# A nanobody against an ArsR family regulator from Ferrovibrio

## The starting interface

The starting design was a nanobody of 118 residues, modelled against an ArsR family transcriptional regulator from Ferrovibrio.

Target sequence: MSSFDQTIAEHRRLAILRVLTKAPGHSANCSLLTDATNHLGVAGTRDQVRGDMRWLSDQGLVTLEELRHLLVARITQAGVDVAGGLSRRDGVKKPSPADSL

Starting nanobody: EVQLVESGGGLVQPGGSLRLSCTASGMVSRILEMGWYRQAPGNQRELAATISLFGHLIYADSVKGRFTISRDKNTVYLQMNSLKPEDTAVYYCHLEKLERVNLVSNYWGQGTQVTVSS

Residues are numbered sequentially along each chain, without an antibody numbering scheme. Every structure and binding outcome described here came from computational prediction, and none was measured.

The nanobody gathered several side chains around target K22. Binder E33 and E96 formed salt bridges with this lysine, S52 hydrogen-bonded to its backbone, and L53 lay against it. Binder F54 covered target V19, K22, A23, L32 and A36, while binder R30, L32 and L98 met target L40. The rest of CDR3 reached target H11, R18, V42 and the C-terminal tail.

Each design was made from the best so far, called the baseline, and compared with it. Mutations always refer to the binder.

## The three loops around target K22 and L40

According to the prediction, V101L with N106Q made the binder far worse at holding the target. Binder V101 had rested against target H11 and V42, and N106 had only grazed the tail. Both CDR3 side chains grew longer, which may have crowded the loop, but the model could not place the variant reliably enough to tell.

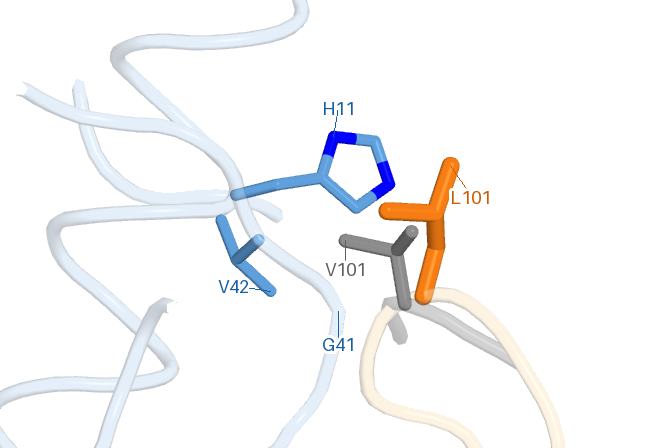
V101L beside target H11, G41 and V42, with the old side chain gray, the new one orange and target residues blue. These views use one predicted model apiece and draw its polar contacts as dashes; the text follows the consensus of the predictions, so the two can differ.

When E96N, V101S and N102H were made together, predicted binding fell steeply. Neutral asparagine could not supply the salt bridge from binder E96 to target K22, serine offered less nonpolar surface than V101, and histidine replaced an asparagine that had hydrogen-bonded to target S96. No dependable complex emerged, and the loss could not be traced to one mutation.

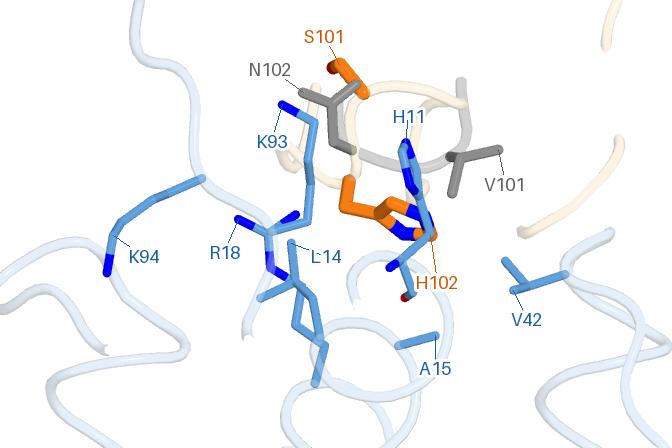
N102H and V101S near target H11, R18, V42 and K93.

The variant carrying E33L, F54G and V104L showed much poorer computed binding. It gave up the salt bridge from binder E33 to target K22 and the F54 ring that had covered the neighboring hydrophobic patch, while enlarging the residue against target R18. Either deletion could plausibly have been costly, though the variant's placement remained uncertain.

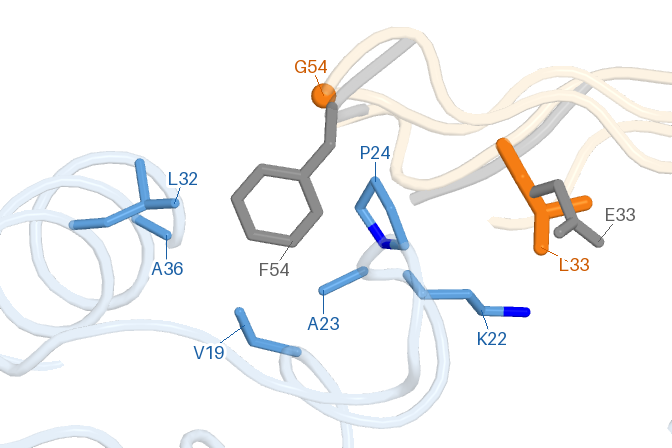
F54G and E33L, laid onto the earlier design's pose, with target V19, K22, A23, L32 and A36.

The model judged that S52D, L98I and L103Y together greatly weakened the binder's hold. Binder S52 had bonded to the backbone of target K22, L98 had touched target L40, and L103 had lain along target S96 and A98. Charge, branching and bulk changed at once, and no trustworthy arrangement was found to distinguish their effects.

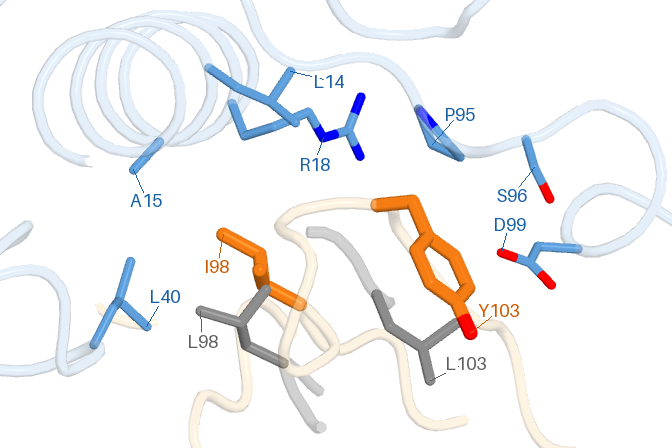
L103Y and L98I near target R18, L40, S96 and D99.

With R30K, L32G and N102M, expected binding dropped sharply. Binder R30 and L32 in CDR1 had both leaned on target L40. Glycine removed one of those side chains, and methionine lacked the amide with which N102 could bond to the tail. These were possible causes only, since the model did not settle on a binding mode.

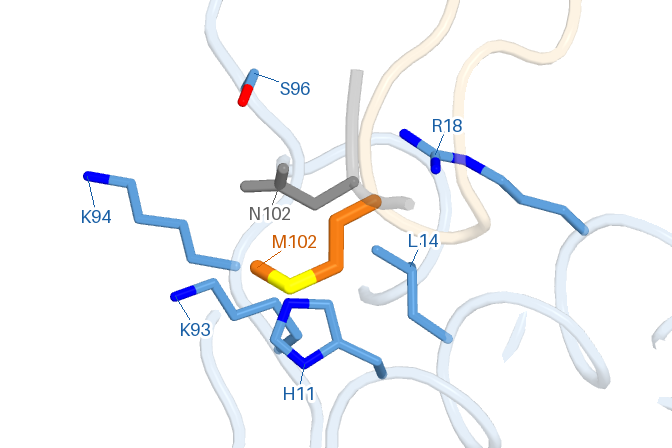
N102M, laid onto the earlier design's pose, near target H11, R18, K93 and S96.

The S52E variant showed far poorer predicted binding. This single mutation replaced the small residue bonded to the backbone of target K22, and the complex could no longer be modelled with confidence. An acid near a lysine might seem attractive, but binder E33 and E96 already paired with that charge. The site probably suited a compact, neutral side chain, a reading consistent with the earlier design containing S52D.

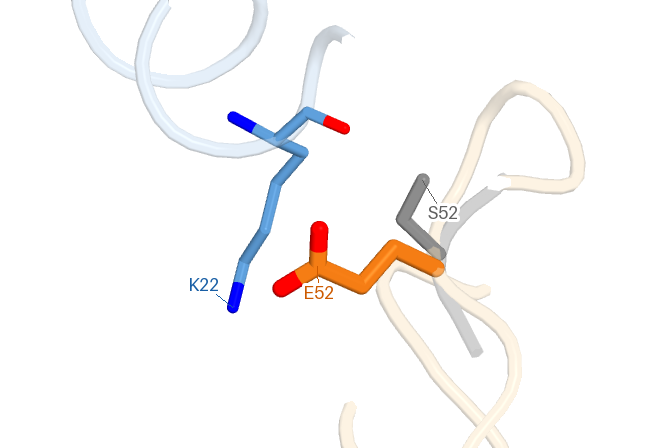
S52E beside target K22.

By the prediction, L32Y with L53K left the binder much less able to hold the target. Binder L32 had touched target L40, and binder L53 had touched target K22. Tyrosine may have been too bulky, or the new lysine may have been repelled by K22, but no reliable structure was obtained. The starting design remained the baseline.

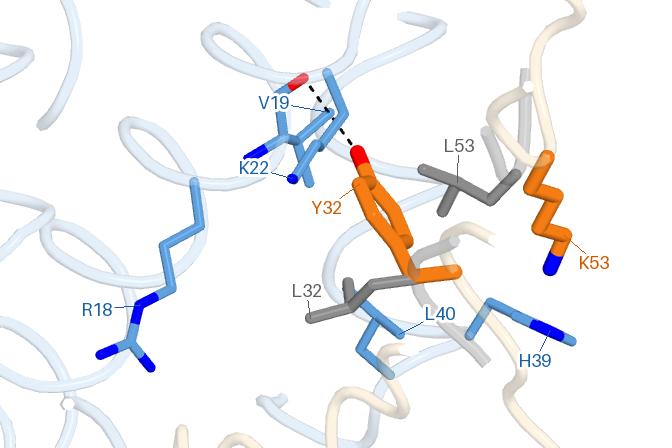
L32Y and L53K near target R18, K22, H39 and L40.

## CDR3 between target R18 and the tail

When I31V, L98Y and L103I were introduced, predicted binding rose greatly. Binder L98 had reached only target L40, whereas Y98 lay against R18, L40 and V42 and hydrogen-bonded to R18. A tyrosine can cover nonpolar surface while offering a hydroxyl to a polar partner, which appeared to suit this mixed site.

Binder V31 just brushed target L40, and I103 kept only faint contact with the tail. Binder N102 lost its backbone-to-backbone bond with target S96 and gained contact with target H11. This design alone could not apportion the credit, and all three mutations entered the new baseline.

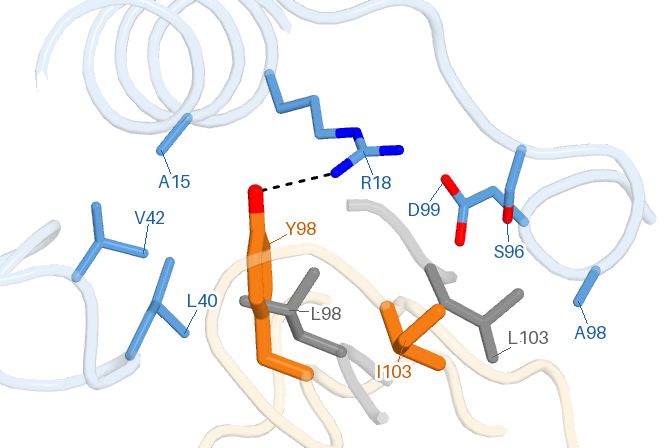
L98Y and L103I with target R18, L40, V42, S96 and D99.

The variant with S105F and N106D showed poorer modelled binding. Binder F105 found target A98, where serine had made no lasting contact. However, D106 lost the hydrogen bond that N106 made to the backbone of target D99, and touched target L101 instead. Bringing an acid close to D99 may have outweighed the added nonpolar contact. Neither mutation was kept.

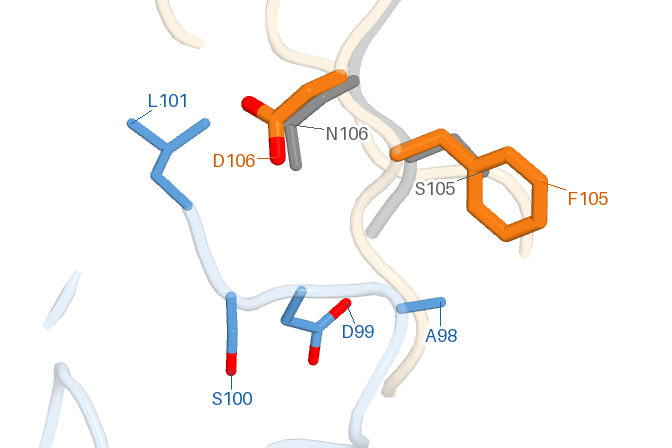
N106D and S105F along target A98, D99, S100 and L101.

According to the model, V31I with Y98Q made the binder far worse at holding the target. Binder Q98 still hydrogen-bonded to target R18 and added a bond to the backbone of L40, but the ring's packing against R18, L40 and V42 was gone. Binder I31 made no persistent contact, and N102 shifted from target H11 back toward S96. Hydrogen bonds apparently could not substitute for the aromatic surface, although the paired mutation left this an inference. The baseline stood.

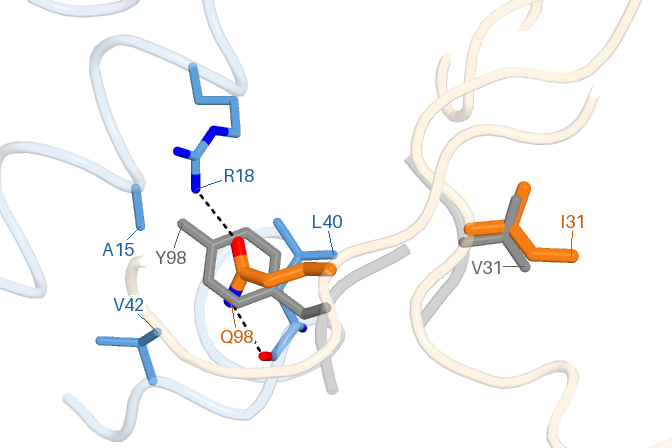
Y98Q and V31I, shown with target A15, R18, L40 and V42.

## The N-terminal helix and the edge of the interface

With N102Y alone, computed binding went up. In the baseline, binder N102 touched target H11. Tyrosine kept that contact and extended to target I8 and V42, while binder V101 drew away from H11. The larger ring probably covered nonpolar surface that asparagine could not reach. Histidine and methionine had appeared here only alongside other mutations, so they offered no clean comparison. N102Y joined the baseline.

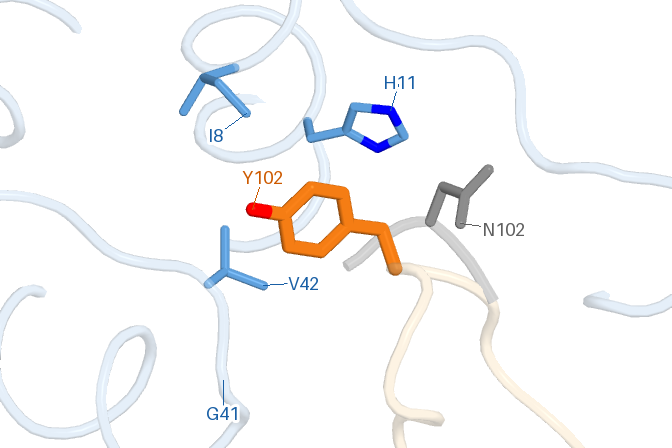
N102Y with target I8, H11, G41 and V42.

The V31I variant showed essentially unchanged predicted binding. Valine and isoleucine both merely skimmed target L40, so the extra carbon had little to act on. This suggested that position 98 had mattered more than position 31 in the earlier designs that changed both. The baseline kept V31.

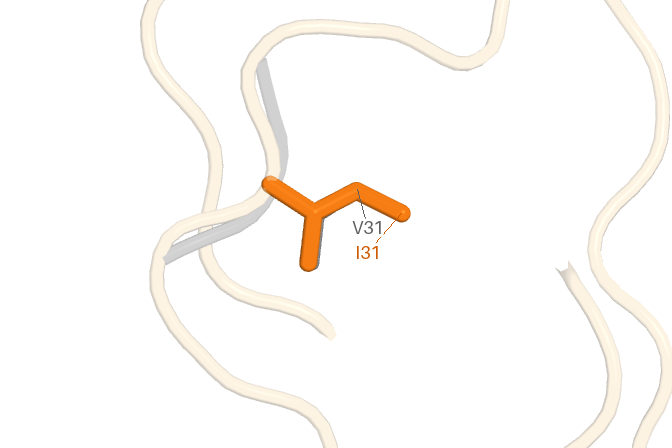
V31I, with no target residue close enough to be drawn.

The prediction indicated that L57T with V101S made the binder better at holding the target. Neither position, in CDR2 and CDR3 respectively, was in sustained contact with the target before or after, so the contacts did not explain the gain. V101S had also appeared in an earlier, much poorer design, with different partners and while V101 still touched the target. Both mutations were carried forward.

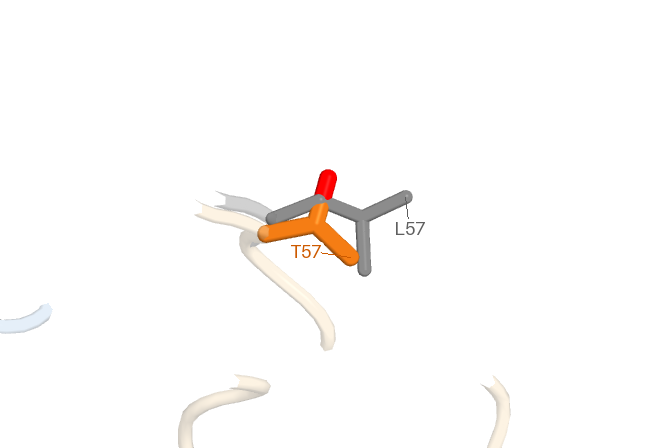
L57T, with no target residue near enough to be shown.

## The helical face from target A15 to V42

When F54T and H56I were made, expected binding fell a long way. Binder T54 touched target A23 and hydrogen-bonded to the backbone of K22, but no longer covered target V19, L32 and A36. Binder I56 met target A23 and P24 just as histidine had, and binder E33 lost its packing against K22. The uncovered hydrophobic patch was the likeliest cause, in keeping with the earlier design containing F54G, though neither changed position 54 alone. The baseline was retained.

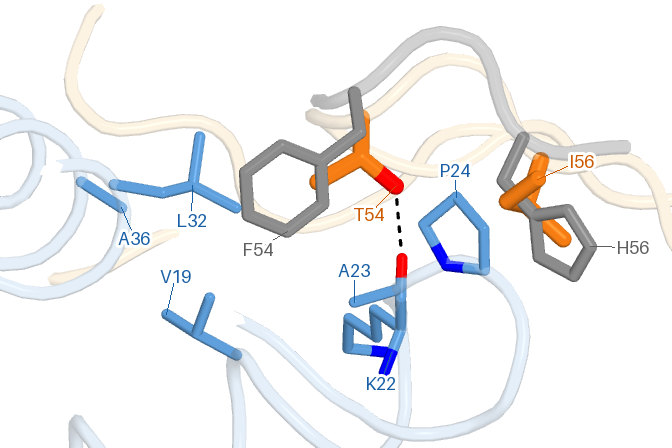
F54T and H56I with target V19, K22, A23, P24, L32 and A36.

The variant combining E33Q and Y98L showed much poorer predicted binding. Glutamine removed the charge with which binder E33 paired with target K22. Leucine removed the ring and hydroxyl of Y98, which in this baseline engaged target A15, R18, L40 and V42. The model gave no convincing placement, the two losses could not be separated, and the design was set aside.

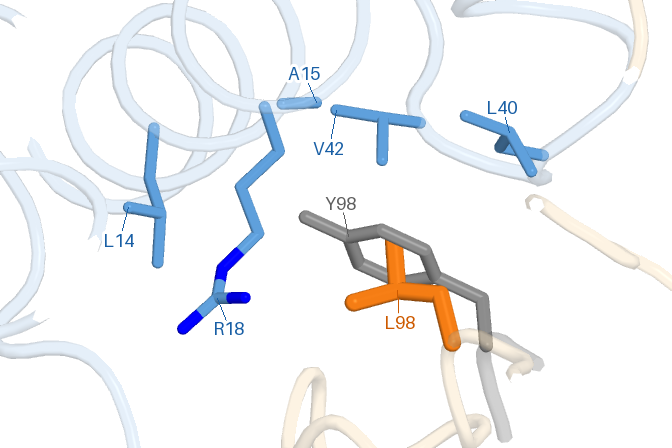
Y98L near target A15, R18, L40 and V42.

According to the prediction, Y98F made the binder far worse at holding the target. Phenylalanine still lay against target A15, R18 and L40, but lost the hydrogen bond to R18 and the contact with V42. Binder L32 also slipped from target K22, and binder L53 from target K22 and L40. Only a hydroxyl had been removed, so it probably helped seat the neighboring loops as well. Together with the glutamine design, this suggested that the site needed both ring and hydroxyl.

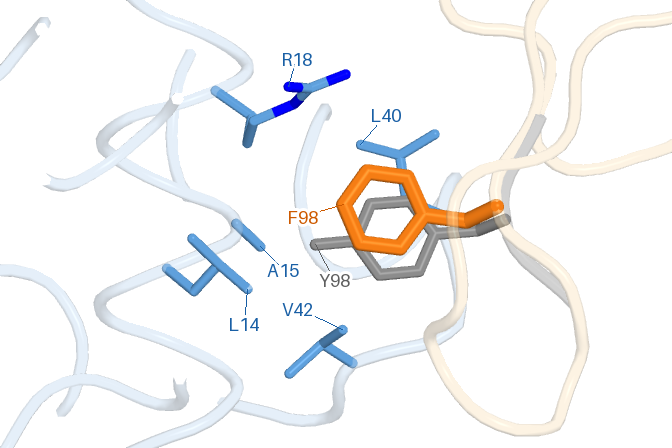
Y98F beside target A15, R18, L40 and V42.

## The assembled interface

The best design overall was the baseline carrying I31V, L57T, L98Y, V101S, N102Y and L103I. Its predicted binding was far better than that of the start, and its interface was modelled with confidence.

Final nanobody: EVQLVESGGGLVQPGGSLRLSCTASGMVSRVLEMGWYRQAPGNQRELAATISLFGHTIYADSVKGRFTISRDKNTVYLQMNSLKPEDTAVYYCHLEKYERSYIVSNYWGQGTQVTVSS

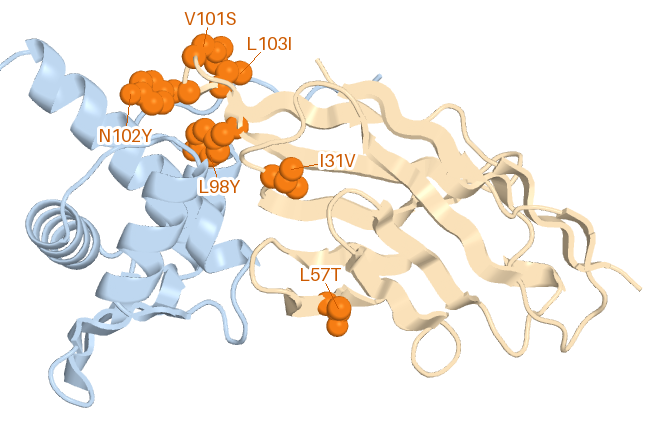
The whole final complex, with the target pale blue, the binder pale orange and the side chains that differ from the start as orange spheres.

The predictions favored three aromatic side chains on the binder: tyrosine at 98, covering target A15, L40 and V42 while bonding to R18; tyrosine at 102, against target I8, H11 and V42; and phenylalanine at 54, over target V19, A23, L32 and A36. Around target K22 they favored a small, neutral serine at binder position 52, acids at 33 and 96, and leucines at 32 and 53. The evidence for F54, the acids and the leucines came only from combined mutations.

Binder position 31 accepted valine or isoleucine, and T57 with S101 was favored without direct contact. The changes to avoid, as modelled, were glutamate at 52, removal of the Y98 hydroxyl, and combinations that neutralized the partners of target K22 or traded the ring at 54 or 98 for a small or polar side chain, even one that added a hydrogen bond.